Reading the interface of a minibinder for a WYL domain-containing protein

The surface this binder covers is a patch of beta strands bordered by loops and a short, partly hydrophobic helix. It belongs to the target, a WYL domain-containing protein from Pirellulaceae, and the 79-residue binder meets it mainly with its first and third helices. All structures and outcomes here come from a prediction model, and real binding may differ.

Target sequence: MNRIKSSQQASSRSHAISRVRQQVSKAMRDPDRWVIRITYRDADGVVTDRRVSPTRWKNDYLFRALCTGRGDHRQFDIRRIESIKLDNAADVLMHEGVIKK

Starting binder: NRFVELIERQLERFDRRLEERDDDEDDELEEEIRRKARVLREKIEEYQRSSRSRESLISLFLGLRDIVALWDELRDRIQ

Computed backbone of the complex, before any changes:
Amino acid sequence: MNRIKSSQQASSRSHAISRVRQQVSKAMRDPDRWVIRITYRDADGVVTDRRVSPTRWKNDYLFRALCTGRGDHRQFDIRRIESIKLDNAADVLMHEGVIKK
Amino acid sequence: NRFVELIERQLERFDRRLEERDDDEDDELEEEIRRKARVLREKIEEYQRSSRSRESLISLFLGLRDIVALWDELRDRIQ
């Protein structure tokens, strides 16, 4: 029981990470159409909602992205992404014209 | 527009950081950043004079994206 459950959990986690990687890469390749909207867990365990445009990979897990709400460039770890969605880039930029933070 | 204000703030930060640098080895990368910053400022002026379309906002966004990526490359080379 535990080995089957542990193996299924490992495979499900691997698929989740692989799906996140694919969506980050899609937004990176097509930044005029897509940004990603993520919930992100920082080192302190605080989860925040962010909308970012990935610019490049540093390794298999780490990527750099332009944060649409702040205009700065930050690093993210896909293992710390708790949810991810592709959003239309123009829609997000129009929305960011309203201060939310 | 709030996003235009964010771009302008980032360009001012880049200008200050470039003025504070005293490293001749990166002149070519720094000149490219300065050139793209000038182009982006021209695009902002055009955007503010125009109908402020979604397409022009995307153009500004992609311009900022290019500059922050070049700045990242500059930091990686000196760090």
């Amino acid at each position: 029981m535990n080995r089957i459950k542990s193996s299924q959990q490992a495979s499900s986690r691997s698929h989740a990470i692989s799906r996140v990687r694919q969506q980050v890469s899609k937004a990176m390749r097509d930044p005029d159409r897509w940004v990603i909207r993520i919930t992100y867990r920082d080192a302190d365990g605080v989860v925040t909602d962010r909308r970012v445009s990935p610019t490049r990979w540093k390794n298999d897990y780490l990527f750099r992205a332009l944060c649409t709400g702040r205009g700065d460039h930050r690093q993210f770890d896909i293992r710390r992404i708790e949810s991810i969605k592709l959003d239309n880039a123009a829609d997000v930029l129009m929305h960011e014209g309203v201060i939310k933070k | 527009n709030r996003f235009v204000e964010l771009i302008e703030r980032q360009l001012e930060r880049f200008d200050r950081r470039l003025e504070e640098r005293d490293d001749d080895e990166d002149d070519e990368l720094e000149e490219e950043i300065r050139r793209k910053a000038r182009v982006l400022r021209e695009k902002i002026e055009e955007y503010q004079r125009s109908s402020r379309s979604r397409e022009s906002l995307i153009s500004l966004f992609l311009g900022l994206r290019d500059i922050v990526a070049l700045w990242d490359e500059l930091r990686d080379r000196i760090q």

Each round edits the binder and compares the result with the template, the best design so far.

We begin on the binder's third helix. Arg54 forms a salt bridge with target Asp91, hydrogen-bonds to Asn88 and rests on Ala90. Leu62 lies against target Pro31 and Asp32, and Val68 against His73. What happens to binding with Arg54→His/Leu62→Phe/Val68→Ile? It probably deteriorates sharply. No reliable placement of the binder emerges, so there are no new contacts to read and no way to apportion blame.

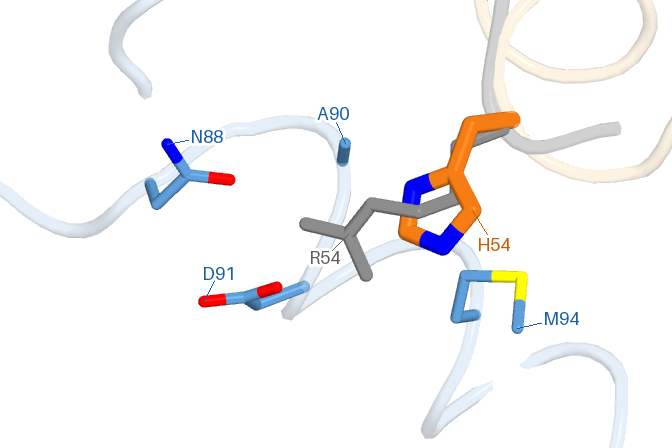
Arg54→His near target Asn88, Ala90 and Asp91, with the old side chain gray, the new one orange and target residues blue. Each close-up shows one of several predicted models, with close polar atoms joined by dashes; the text goes by what most predictions agree on, which may be fewer bonds.

Asn1→Gln/Arg54→Trp/Leu62→Phe alters two of those positions again, along with Asn1, which only grazes target Gly97. Does it hurt binding? Yes, a large loss is predicted. Trp54 lies on target Met94 without the arginine's polar bonds, Phe62 keeps the leucine's partners, and Gln1 finds none. The binder shifts, its first helix leaving target Arg70, Gly71 and Leu93 for Val98 and Ile99. The added bulk may favor a poorer fit.

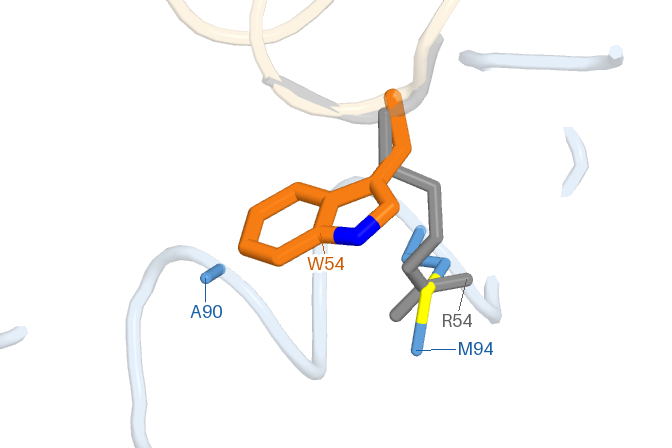
Arg54→Trp near target Ala90 and Met94, with the old binder laid onto the new pose.

Binder Ile58 nestles among target Asp32, Ala89 and Ala90. With an acid so close, is Ile58→Lys worth trying? Probably not, as binding is predicted to fall steeply. The lysine does form a salt bridge with Asp32, but it loses Ala89. An exposed charge pair apparently cannot repay the loss of branched, nonpolar packing.

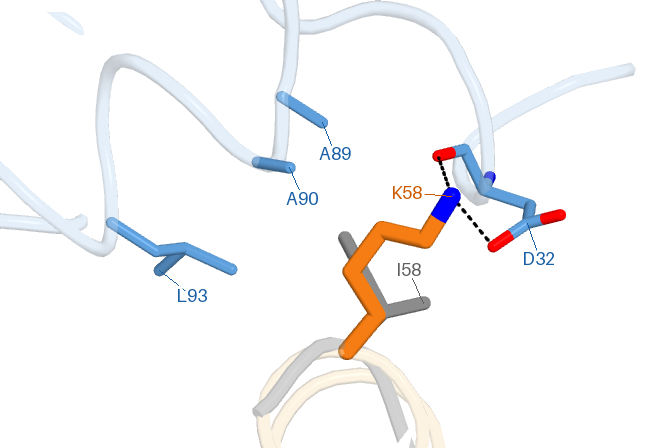
Ile58→Lys among target Asp32, Ala89, Ala90 and Leu93.

Phe3→Asn/Ile58→Val/Leu62→Lys changes a phenylalanine resting on target Leu93 and both residues that cover target Asp32. How does binding respond? It probably weakens. Asn3 hydrogen-bonds to the backbone of Leu93, but Val58 no longer reaches Ala89 and Lys62 merely brushes Asp32. Binder Phe61 also loses target Ser53 and Leu66. Thinner hydrophobic packing overall is the likely cost.

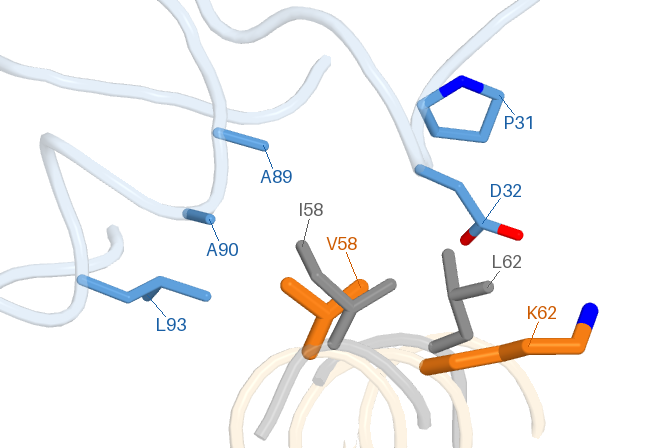
Ile58→Val/Leu62→Lys near target Pro31, Asp32, Ala89 and Ala90.

Besides Phe3 on target Leu93, the binder has Leu64 on target Leu66 and Asp76 paired with target Arg56. Would Phe3→Tyr/Leu64→Val/Asp76→Pro do harm? Yes, binding is expected to suffer. Tyr3 keeps its partner, but Val64 hardly reaches Leu66 and Pro76 gives up the salt bridge. Either loss could matter, as could proline's tendency to disrupt a helix.

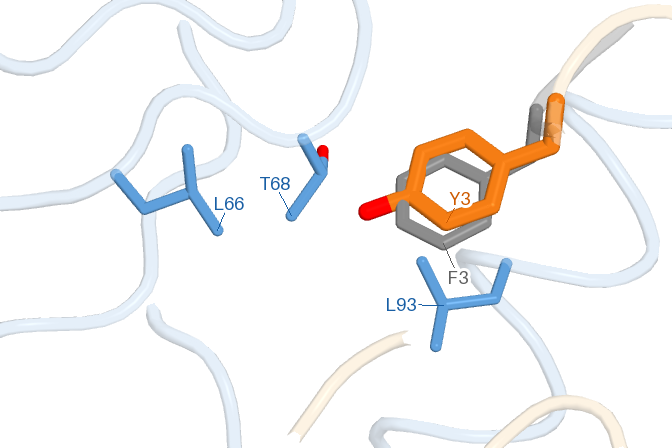
Phe3→Tyr beside target Leu66, Thr68 and Leu93.

Binder Arg65 hydrogen-bonds to target Ser53 and to the backbone of Met28 and Pro54, while lying along Pro31 and Thr55. Is Arg65→Val worthwhile? Probably not, since weaker binding is predicted. Valine makes only glancing contact with target Ser53, Thr55 and Leu66. It has neither the reach nor the hydrogen-bond donors of arginine, and small gains elsewhere do not seem to compensate.

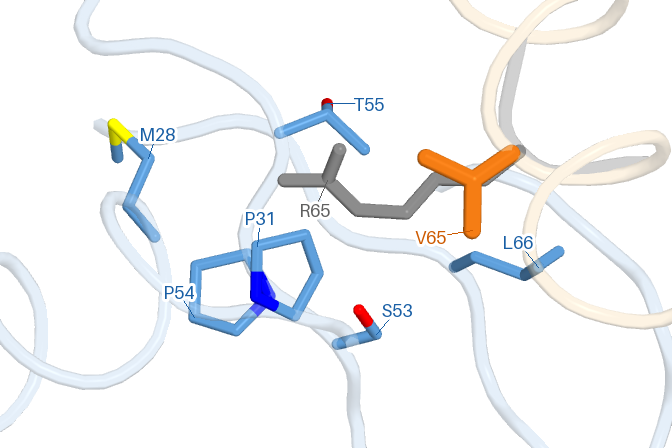
Arg65→Val near target Met28, Pro31, Ser53, Pro54 and Thr55.

Asn1→Ile/Arg54→Gln/Arg65→Tyr replaces the residue grazing target Gly97, the arginine paired with Asp91 and the arginine bonded to Ser53. What becomes of binding? It probably drops a long way, and the model cannot settle on a pose. Losing Arg65 is a plausible cause given the previous round, though the other edits may contribute.

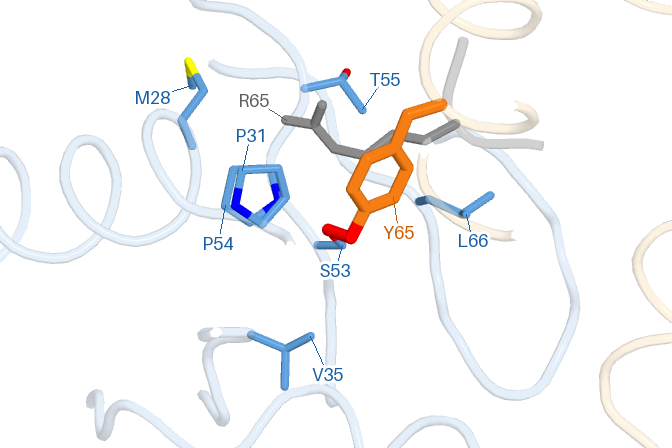
Arg65→Tyr near target Met28, Pro31, Ser53, Pro54 and Thr55.

Binder Leu6 leans on Arg70 in a target loop, while Arg54 pairs with target Asp91 and Leu62 covers Pro31 and Asp32. Does Leu6→Ile/Arg54→Asp/Leu62→Phe damage binding? Yes, severely, according to the prediction. Ile6 only skims the loop, Asp54 touches target Met94 but has no salt bridge, and Phe62 keeps the old partners. Phe62 has now appeared in three large losses, which makes it a suspect, but each also changed position 54.

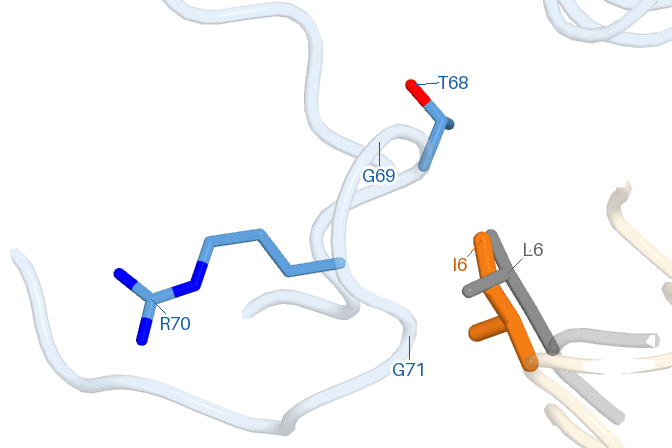
Leu6→Ile beside the target loop from Thr68 to Gly71.

The binder's own Ser53 sits in a loop with no lasting target contact. Is there anything to gain from Ser53→Thr? Not for binding, where little change is expected. Threonine also stays clear of the target, so its extra methyl group presumably has nothing to meet. The template is unchanged.

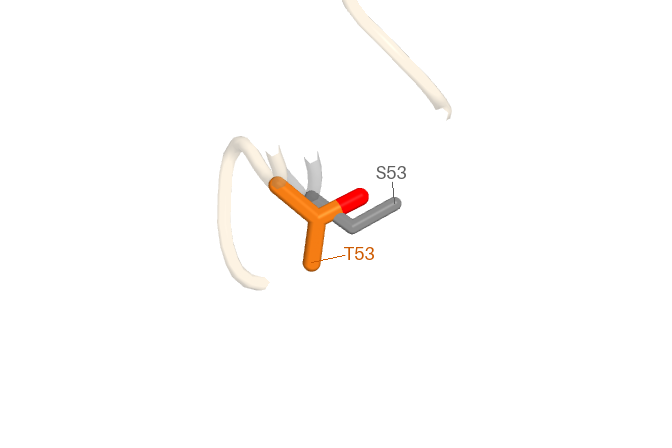
Binder Ser53→Thr, with no target residue close enough to draw.

Binder Phe61 lies against target Ser53, Leu66 and Leu93, spanning strands and helix. What does Phe61→Asp do to binding? It probably deteriorates drastically, and no dependable pose is found. The likely reason is that a broad nonpolar ring suits the two leucines, whereas a short carboxylate covers little and is costly to pull out of water.

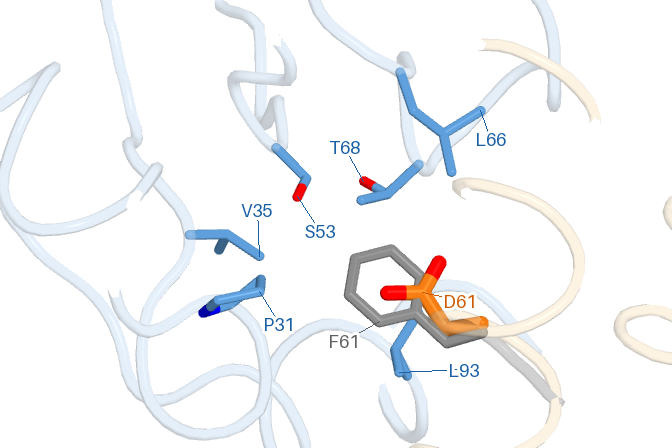
Phe61→Asp near target Ser53, Leu66 and Leu93, with the variant laid onto the earlier design's pose.

Binder Arg75 sits close to another positive charge, target Arg64. Is Arg75→Asn harmful? No, it is predicted to be essentially neutral. Asparagine removes the like-charge pairing and makes no steady contact of its own. Any repulsion at this edge was probably weak, and the template keeps its arginine.

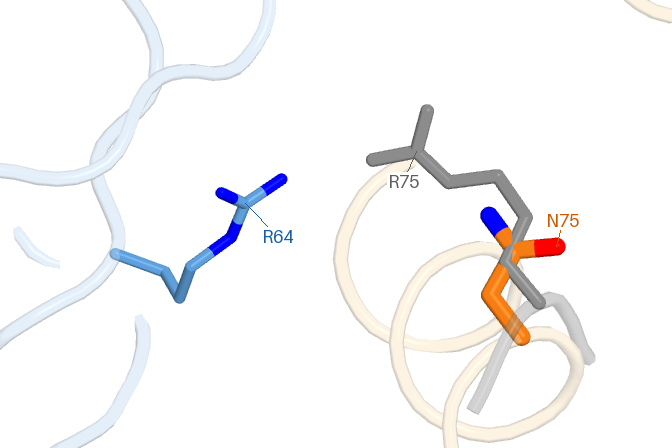
Arg75→Asn near target Arg64.

Back on the first helix, Leu6 rests against target Arg70. Is Leu6→Val worth making? Probably yes, as a gain in binding is predicted. Valine touches the same arginine, so the contacts do not explain the gain, although a shorter side chain may sit more comfortably against the loop. Val6 enters the template.

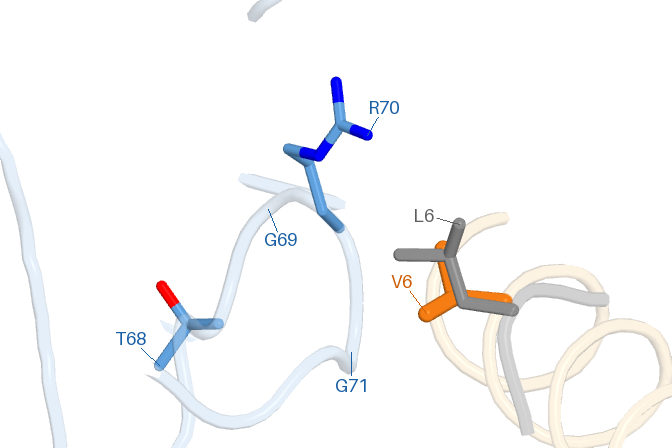
Leu6→Val beside target Thr68, Gly69, Arg70 and Gly71.

In this template, Arg65 lies along target Pro31, Thr55 and Leu66 and hydrogen-bonds to Ser53 and the Pro54 backbone. How does binding fare with Arg65→Asn? It probably falls sharply. Asparagine retains only the bond to Ser53. Taken with the valine result, this suggests that the site needs length as well as hydrogen-bond donors.

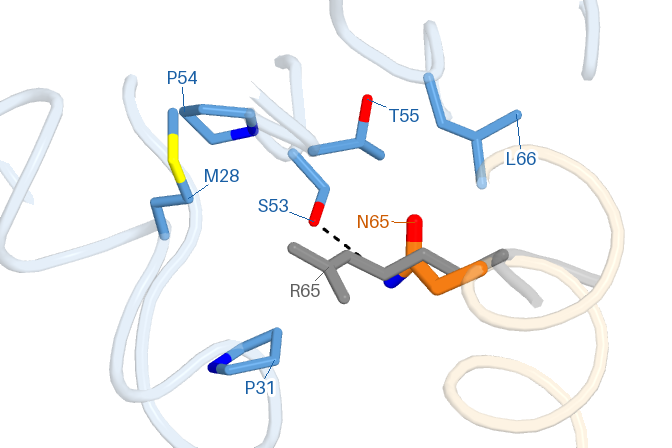
Arg65→Asn near target Pro31, Ser53, Pro54, Thr55 and Leu66.

Binder Arg2 touches target Gly97 and lies near the like charge of Lys101. Arg54 bonds to target Asn88 and Asp91 while resting on Ala90 and Met94, and Ser59 has no steady partner. Does Arg2→Tyr/Arg54→Glu/Ser59→Gln hurt binding? No, it is predicted to help, and all three edits join the template. Tyr2 lies against target Leu93 and Glu96 and hydrogen-bonds to Glu96 and the Thr68 backbone. Binder Asn1 and Val68 gain hydrogen bonds to target Leu93 and His73, respectively. Glu54 keeps Ala90 and Met94 but puts a like charge beside Asp91, and Gln59 stays free. Tyrosine's ring and hydroxyl offer the most natural explanation, though no edit is tested alone. The Arg54 salt bridge is evidently dispensable in this combination.

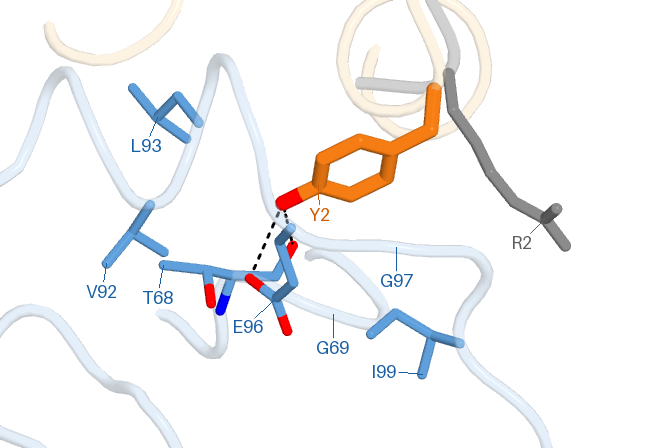
Arg2→Tyr among target Thr68, Leu93, Glu96 and Gly97.

Binder Gln10 hydrogen-bonds to the backbone of target Arg70 and touches Gly71, Arg65 holds its site by target Ser53 and Pro54, and Ala69 just brushes His73. Is Gln10→Asp/Arg65→Thr/Ala69→Leu a good trade? Probably not, for a large decline is predicted and the pose becomes uncertain. Threonine is another short replacement for Arg65, and aspartate cannot donate a hydrogen bond as glutamine does, so there is more than one plausible cause.

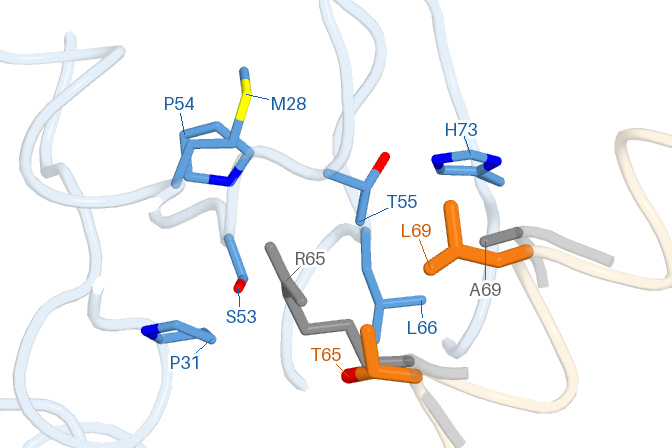
Arg65→Thr/Ala69→Leu near target Pro31, Ser53, Pro54 and His73.

Arg65→Glu/Ala69→Met/Arg75→Met revisits the residues beside target Pro54, His73 and Arg64, respectively. What happens to binding? It probably worsens greatly, with no trustworthy pose to inspect. Position 75 tolerated a change earlier, so suspicion falls more on Glu65, which is ill suited to bonding with backbone carbonyls. Crowding by Met69 is also possible.

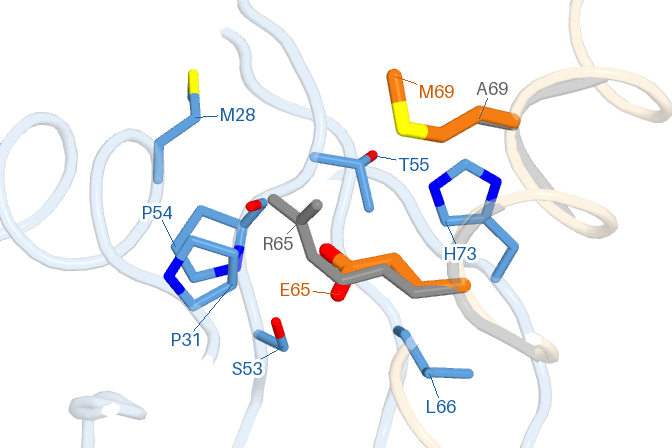
Arg65→Glu/Ala69→Met near target Ser53, Pro54 and His73, with the variant laid onto the earlier design's pose.

Glu5, on the binder's first helix, makes no persistent target contact. Does reversing its charge with Glu5→Arg cost anything? No, binding is expected to stay about level. The arginine finds no partner either, presumably because this position faces solvent. The template keeps Glu5.

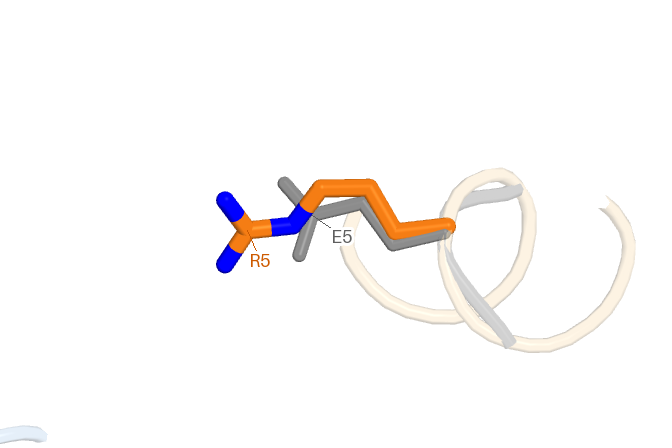
Glu5→Arg, with no target residue near enough to show.

Binder Tyr2 links target Thr68, Leu93 and Glu96, Val6 rests on target Arg70, and Arg52 grazes Met94. Is Tyr2→Met/Val6→Thr/Arg52→Lys worth it? Probably not, as binding is predicted to fall. Met2 loses the hydrogen bonds and only skims target Glu96 and Gly97, Thr6 still touches Arg70, and Lys52 has no steady partner. The result fits a useful role for tyrosine without isolating it.

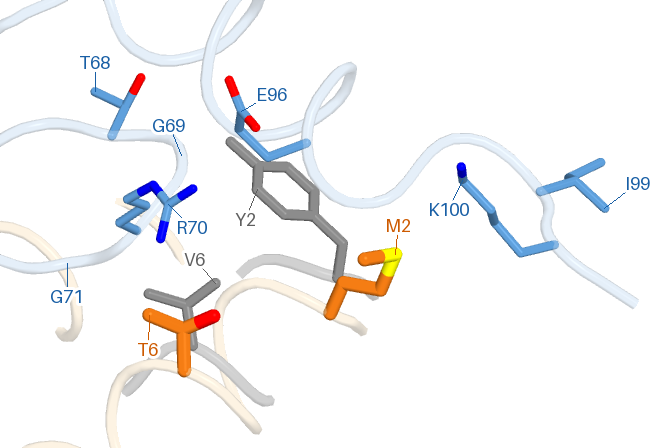
Tyr2→Met/Val6→Thr near target Thr68, Arg70 and Glu96.

The best design overall carries Arg2→Tyr/Leu6→Val/Arg54→Glu/Ser59→Gln. It is predicted to bind better than the starting binder, and its interface is modelled with confidence.

Final binder: NYFVEVIERQLERFDRRLEERDDDEDDELEEEIRRKARVLREKIEEYQRSSRSEESLIQLFLGLRDIVALWDELRDRIQ

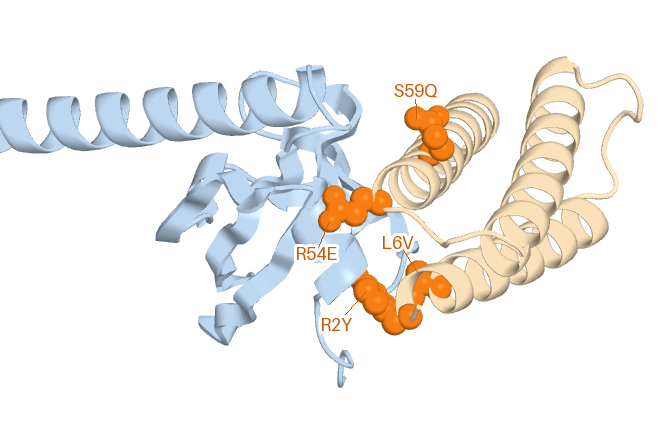
The final complex, with the target pale blue, the binder pale orange and the side chains that differ from the start as orange spheres.

For this target, the predictions favor a third helix with a large hydrophobic ring at binder position 61, over target Leu66 and Leu93, and a branched nonpolar residue at 58, against Ala89 and Ala90. At 65 they favor arginine, long enough to lie along target Pro31 and Thr55 while bonding to Ser53 and the nearby backbone. Single edits support all three. The best design also keeps binder Leu57, Leu62, Leu64 and Val68 for packing, and Asp72 and Asp76 facing the target's strand arginines, though none is tested alone.

On the first helix, the predictions favor compact valine at 6 and, less certainly, tyrosine at 2, with Phe3 and Gln10 retained. Binder position 54 need not be positive, and positions 5, 53 and 75 tolerate the changes tried. They argue against charge at 58 or 61 and against any of the tested replacements for Arg65, and they suggest caution with phenylalanine at 62, larger residues at 69 and proline in the binding helix.